The target was the plasmid stabilization system protein ParE from Verrucomicrobiota, possibly only one domain of it. ParE proteins are best known as the toxin halves of toxin–antitoxin pairs that help bacteria retain their plasmids. The binder was a minibinder of 78 residues. All structures and binding effects described here were computed from models, and none has been tested at the bench.

Target sequence: MTAKLILTPEARADIAQAAAWYRERSIFAAEQFLLAVGVVFARIEAQPTSQVVIDIETGVRRALLRKFPHRVLYLIDGEQLVVFAVIHHGRDRPAWRERLE

Starting binder sequence: QSPMTLEEGIERLRRERSGNEDKLVDFPLRVLLRKVREEAEEEGEEELVFESEEEFYEYLRKSKFRGLYTLFRALANQ

The site on the target was largely helical. Its helices supplied a greasy surface (I15, A16, A19, L34, L35, V37, G38, V39, F41 and A42) interspersed with charged residues (R12, R23, E31 and E45), and strand residues K4, L5 and L7 lay at its edge.

In the starting model, two binder helices covered this surface. On helix 2, L24 lay against the target's I15 and A16, F27 against I27, A30, E31 and L34, P28 against L34, and V31 against E31, while R34 formed a salt bridge with E31. On helix 4, L68 met L34 and L35, L71 met L34 and F41, A74 met L7, and L75 met L7 and R12, with a hydrogen bond from its backbone to R12. T70 touched F41 and hydrogen-bonded to E45. In a loop, D22 formed a salt bridge with R12, and R17 lay near that same arginine despite their like charges. This was the first working design.

**Mutant E21R**

The first swap, E21R, reversed a charge in a binder loop. Carrying E21R, the binder was predicted to be about unchanged in binding relative to the working design, which was kept. Neither E21 nor R21 held a lasting contact with the target, so a small effect was unsurprising. Elsewhere, the binder's F27 lost its contact with the target's E31, at no evident predicted cost.

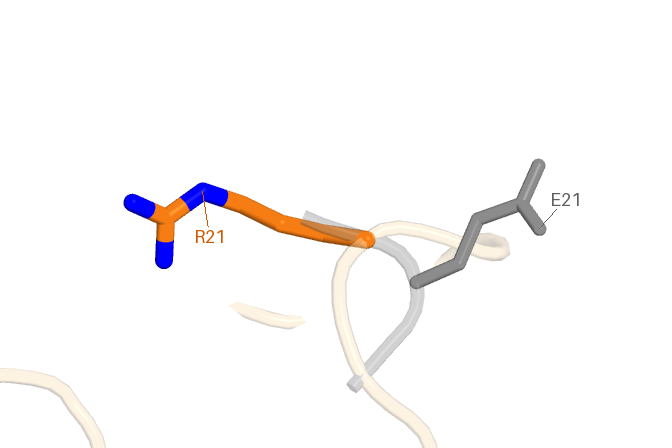
Close-up of E21R on the binder, with the old side chain in gray and the new one in orange; target residues would be blue, but none lies close enough to be drawn. Dashes in these pictures mark polar contacts in a single prediction; the text goes by what most predictions agree on, which may be fewer bonds.

**Mutant N77M**

N77M exchanged a polar side chain for a greasy one in the loop near the binder's C-terminus. With N77M, the binder was expected to bind about as tightly as before, and the working design stood. N77 had only grazed the target's K4, and M77 made no lasting contact. There was probably little interaction here to lose.

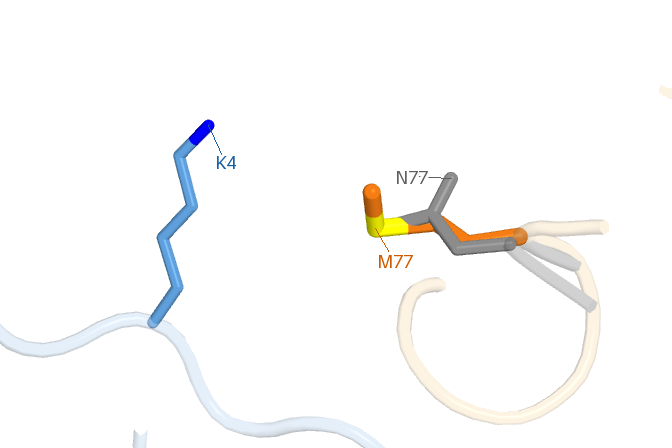
Close-up of N77M on the binder, with the target's K4.

**Mutant V31I**

V31I lengthened a greasy side chain on helix 2 by one carbon. Versus the working design, V31I was predicted to bind about equally well, and it was not carried forward. Both V31 and I31 lay against the target's E31. Around them, the binder's K35 gained contact with the target's L35, L68 lost its contact with L34, and R30 no longer sat close to R23. The swap was conservative, which probably explains the small net effect.

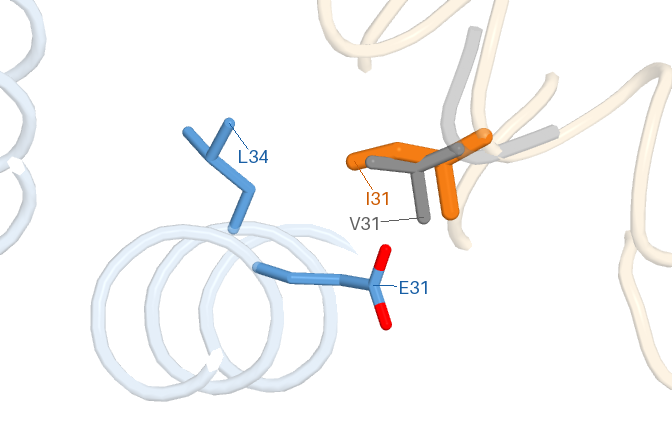
Close-up of V31I on the binder, with the target's E31 and L34.

**Mutant A74R**

A74R put a long, charged side chain in place of a very small one on helix 4. What was modeled in this case was A74R, and it appeared to impair binding to the target severely; the working design was retained. A74 had rested against the target's L7. No reliable placement emerged for R74, so its new contacts could not be read. A likely reason is that arginine was too bulky and too polar for a spot that had held alanine beside a leucine.

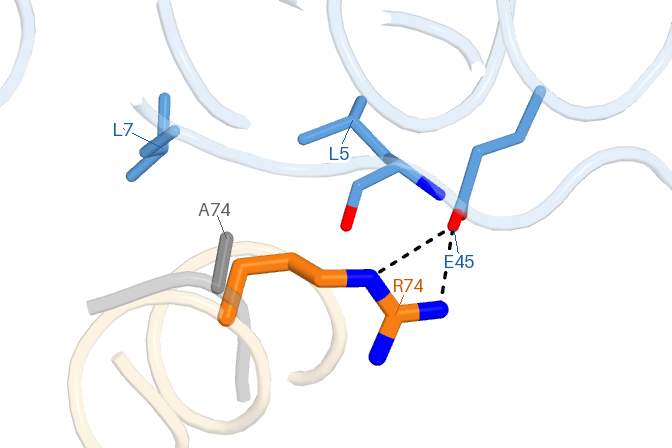
Close-up of A74R on the binder, with the target's L5, L7 and E45.

**Mutant L71T**

L71T replaced a leucine on helix 4 with a smaller, partly polar residue. Predicted binding to the target after L71T was reduced, and the swap was dropped. L71 had touched both L34 and F41 of the target, whereas T71 kept only F41. The binder's F27 gained a contact with R23, which evidently did not compensate in the prediction. The loss of greasy surface probably accounted for the decline.

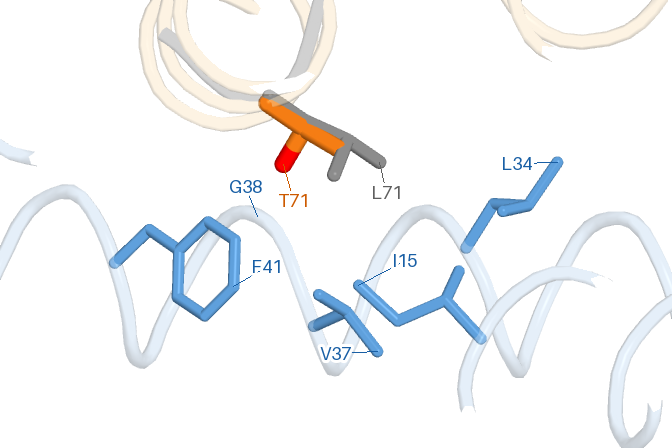
Close-up of L71T on the binder, with the target's I15, L34, V37, G38 and F41.

**Mutant N77D**

N77D introduced a negative charge at the loop position where methionine had been modeled earlier. Carrying N77D, the binder was predicted to be about unchanged in binding relative to the working design, which stayed in place. The slight touch between N77 and the target's K4 disappeared, and D77 formed no lasting contact, not even a salt bridge with that lysine. As with M77, the side chain here seemed to matter little.

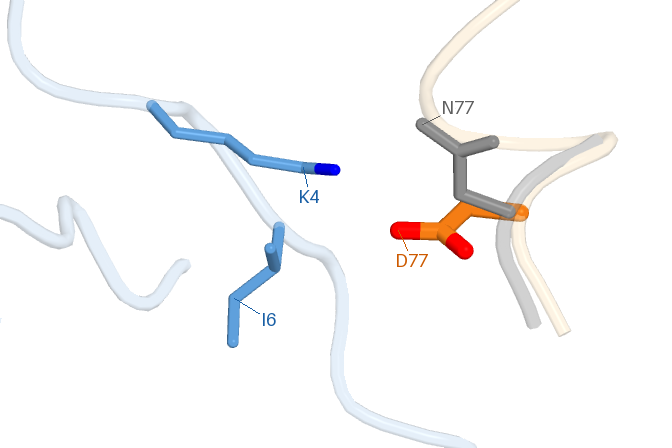
Close-up of N77D on the binder, with the target's K4 and I6.

**Mutant R30Y**

R30Y removed a positive charge from helix 2 and supplied an aromatic ring. With R30Y, the binder was expected to bind about as tightly as the working design, which was left unaltered. R30 had been close to the target's R23, a pairing of like charges, while Y30 held no steady contact. Relief from that repulsion may have been too weak to register.

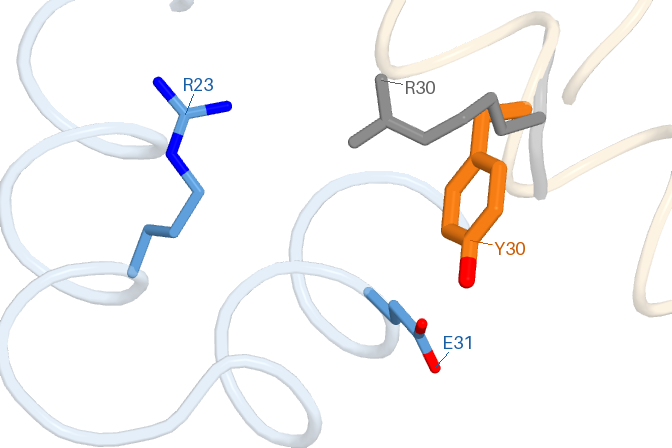
Close-up of R30Y on the binder, with the target's R23 and E31.

**Mutant Q78M**

Q78M changed the binder's last residue from polar to greasy. Versus the working design, Q78M was predicted to bind about equally well, and it was not adopted. Q78 had brushed the target's R12; M78 brushed K4 instead. The binder's F27 also lost contact with E31. One faint contact had replaced another at the chain end, consistent with a small effect.

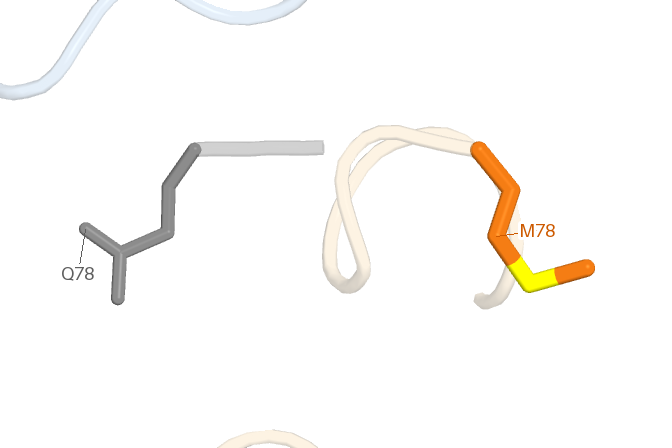
Close-up of Q78M on the binder, with the old binder laid onto the new pose and no target residue close enough to be drawn.

**Mutant R30K**

R30K kept the positive charge on helix 2 but changed the side chain that carried it. What was modeled in this case was R30K, and it appeared to leave binding to the target about unaffected, so the working design persisted. K30 no longer sat close to the target's R23 and made no steady contact. Like tyrosine before it, lysine suggested that this position contributed little.

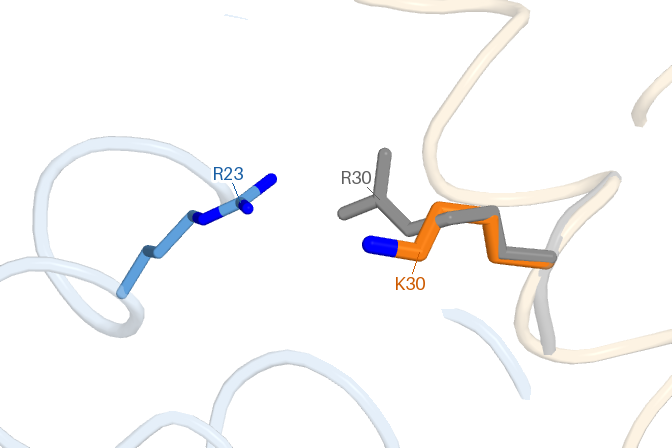
Close-up of R30K on the binder, with the target's R23.

**Mutant L71E**

L71E placed a negative charge where helix 4 had carried a leucine. Predicted binding to the target after L71E was greatly reduced, and the swap was rejected. L71 had rested on the target's L34 and F41, but the model gave no dependable position for E71. Burying a charge against greasy residues is usually costly, which would fit a larger predicted loss than threonine had caused.

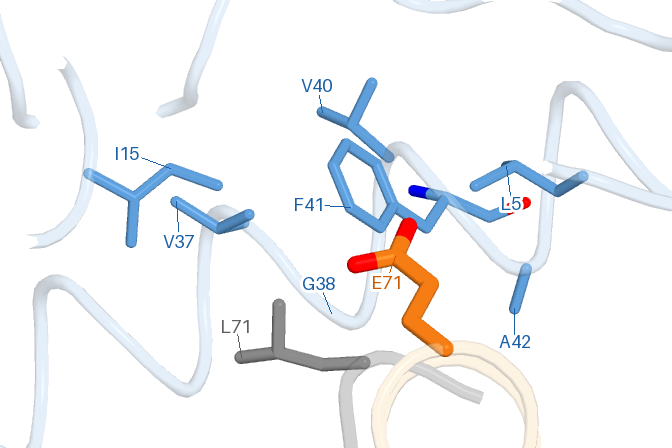
Close-up of L71E on the binder, with the variant laid onto the earlier design's pose and the target's L5, I15, V37, G38, V40, F41 and A42.

**Mutant L75E**

L75E made the same kind of exchange, leucine to glutamate, one turn further along helix 4. Carrying L75E, the binder was predicted to be about unchanged in binding relative to the working design, which was kept. L75 had lain against the target's L7 and R12 and hydrogen-bonded to R12 through its backbone; E75 only grazed both residues. The binder's L71 also lost L34, while F27 gained R23, and V31 and K35 both gained L35. These gains may have offset the losses.

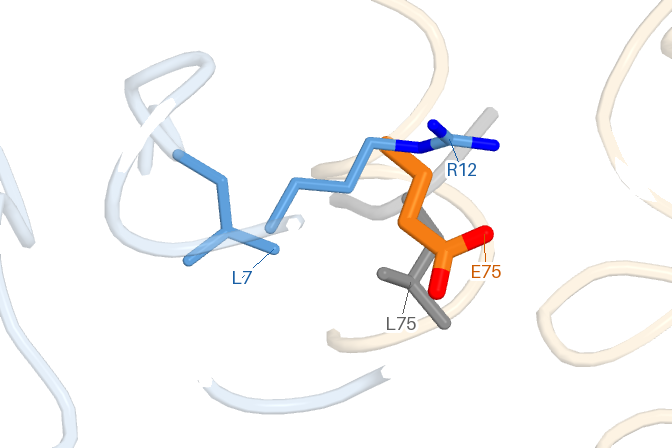
Close-up of L75E on the binder, with the target's L7 and R12.

**Mutant R30F**

R30F set a fully greasy aromatic ring at position 30 of helix 2. With R30F, the binder was expected to bind about as tightly as before, and the swap was set aside. F30 left the neighborhood of the target's R23 without finding a steady contact of its own. Tyrosine, lysine and phenylalanine had now all given the same result, suggesting a tolerant position at the margin of the interface.

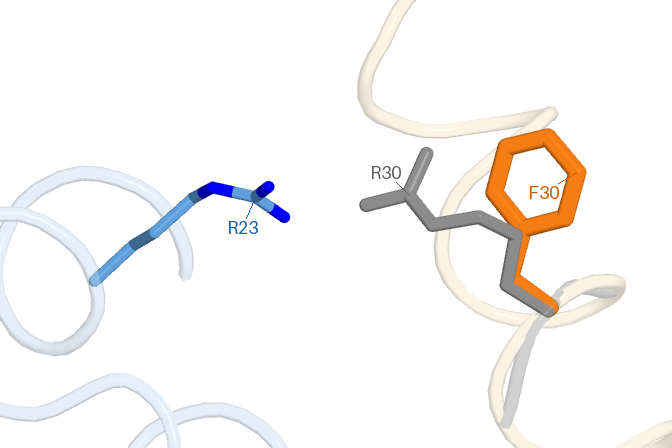
Close-up of R30F on the binder, with the target's R23.

**Mutant F27R**

F27R exchanged a large aromatic residue on helix 2 for a positively charged one. Versus the working design, F27R was predicted to bind better, and it became the new working design. The contacts did not explain why. F27 had touched the target's I27, A30, E31 and L34, whereas R27 kept only L34 and came near R23, a like charge. The binder's P28 also lost its contact with L34, although R30 no longer crowded R23.

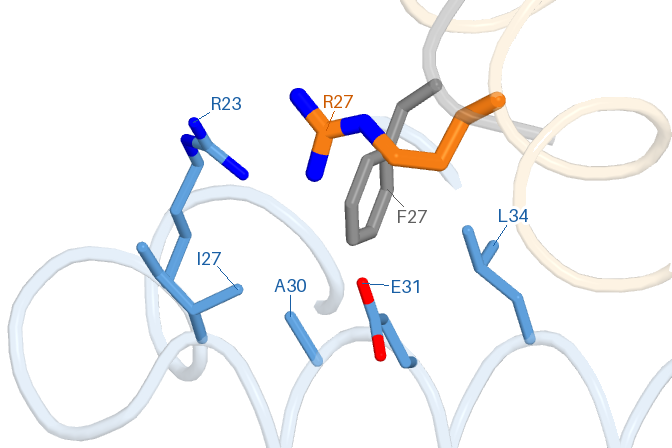
Close-up of F27R on the binder, with the target's R23, I27, A30, E31 and L34.

**Mutant K35R**

K35R, built on the design carrying F27R, replaced one positively charged residue on helix 2 with another. What was modeled in this case was K35R, and it appeared to impair binding to the target severely, so the working design remained as it was. Both K35 and R35 only grazed the target's Q32. With charge and contact alike preserved, nothing in the interface accounted for so large a predicted loss.

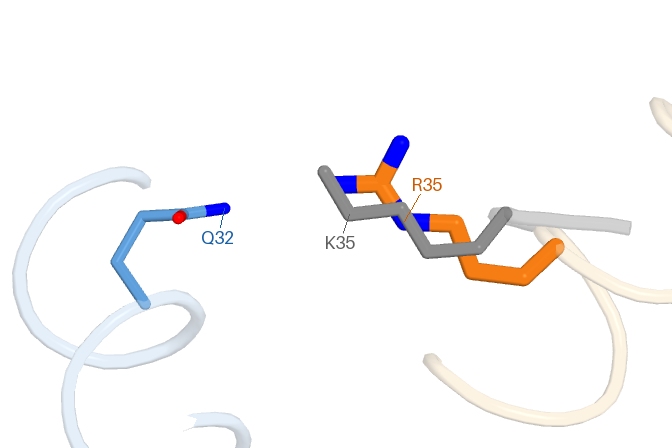
Close-up of K35R on the binder, with the target's Q32.

**Mutant P28V**

P28V replaced a proline within helix 2 with a branched, greasy residue. Predicted binding to the target after P28V was improved, and the swap joined F27R in the working design. P28 had lacked a steady contact since F27R was introduced, whereas V28 lay against the target's L34. The new greasy contact probably helped, and valine also avoids the backbone constraint that proline imposes on a helix.

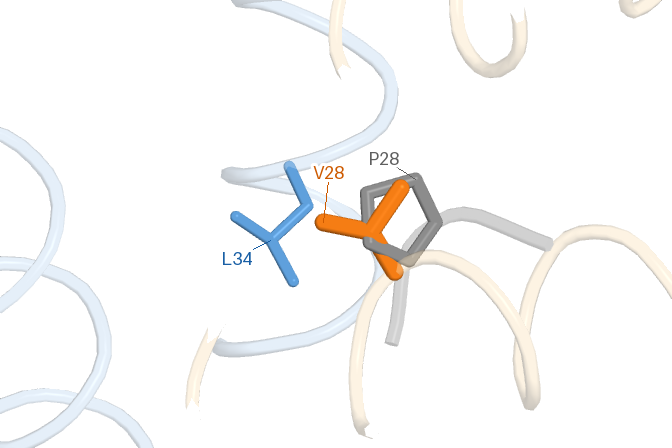
Close-up of P28V on the binder, with the target's L34.

**Mutant E16F**

E16F put an aromatic ring in place of a negative charge on helix 1. Carrying E16F, the binder was predicted to be improved in binding relative to the working design, and the swap was carried forward. Neither E16 nor F16 held a steady contact with the target. The binder's loop residue F65, however, gained contact with the target's L35. The effect may therefore have been indirect, though the contacts did not show how.

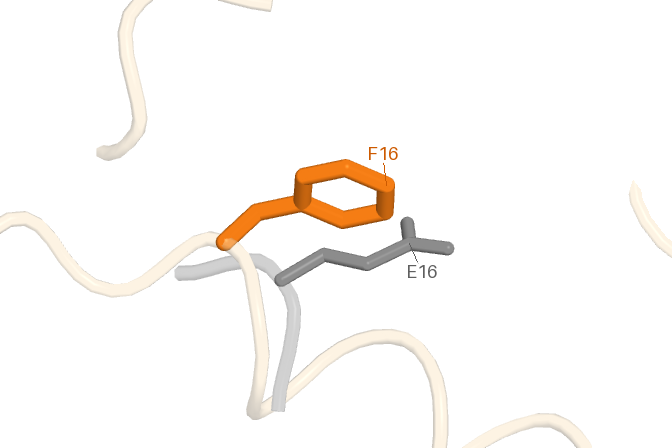
Close-up of E16F on the binder, with no target residue close enough to be drawn.

**Mutant K35R on the updated design**

K35R was modeled once more, now alongside F27R, P28V and E16F. With K35R, the binder was expected to bind far less tightly, and the working design was retained. Here K35 had grazed the target's L35, and R35 lay more firmly against it. Yet three binder contacts vanished: F65 with L35, L68 with L34, and A74 with F41. Their loss may have outweighed the local gain.

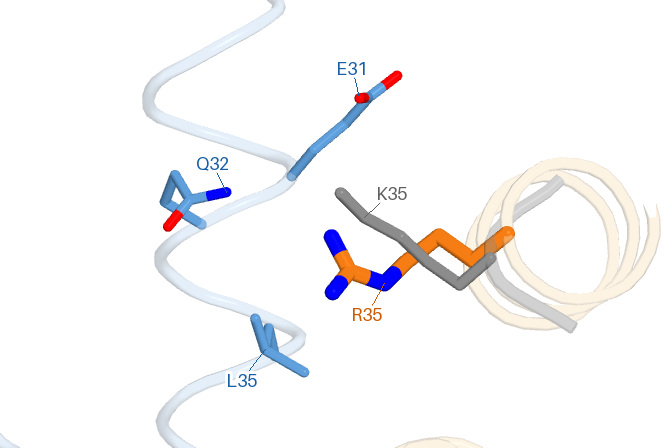
Close-up of K35R on the updated binder, with the target's E31, Q32 and L35.

**Mutant V31I on the updated design**

V31I was likewise modeled on the updated design. Versus the working design, V31I was predicted to bind about equally well, and it was not adopted. Valine and isoleucine both met the target's E31, as they had in the starting background. The binder's L24 gained L34, while F65 lost L35 and L68 lost L34. These small exchanges probably balanced out.

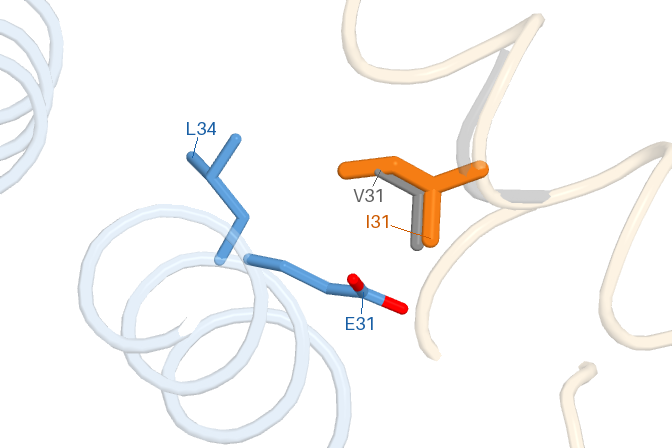
Close-up of V31I on the updated binder, with the target's E31 and L34.

**The final design**

The best design overall was the one carrying E16F/F27R/P28V, predicted to bind far better than the starting binder.

Final binder sequence: QSPMTLEEGIERLRRFRSGNEDKLVDRVLRVLLRKVREEAEEEGEEELVFESEEEFYEYLRKSKFRGLYTLFRALANQ

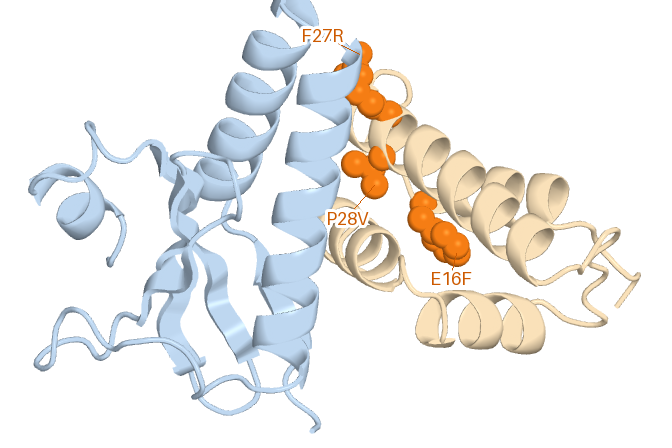
The whole final complex, with the target in pale blue, the binder in pale orange, and the side chains that differ from the start shown as orange spheres.

**What this target wants from a binder**

The predictions favored a greasy core bordered by matched charges. On helix 4, position 71 called for a large greasy side chain against the target's L34, V37 and F41: threonine was predicted to weaken binding and glutamate to weaken it more. Position 74, beside L7 and F41, favored a small residue; arginine was the only alternative modeled there, and it fared far worse. Position 75 was more forgiving, since glutamate was tolerated despite its weaker contacts.

On helix 2, valine at position 28 was favored over proline and met L34. Arginine was favored over phenylalanine at position 27, for reasons the contacts left open. Position 31 accepted valine or isoleucine against E31. Lysine was strongly preferred to arginine at position 35 in both backgrounds, a warning that even a conservative swap can be predicted to be costly. Phenylalanine at position 16 was favored without touching the target itself.

The final model also kept the salt bridges from D22 to R12 and from R34 to E31, showed another from R73 to E45, and retained the hydrogen bond between T70 and E45. L24 still covered I15 and A16, and L68 covered L34 and L35. None of these residues was varied, so their importance is inferred from contacts alone. Positions 21, 30, 77 and 78 tolerated every swap modeled, and appeared to offer freedom more than affinity. Above all, the predictions advised against placing charge or bulk where helix 4 meets the greasy surface at positions 71 and 74.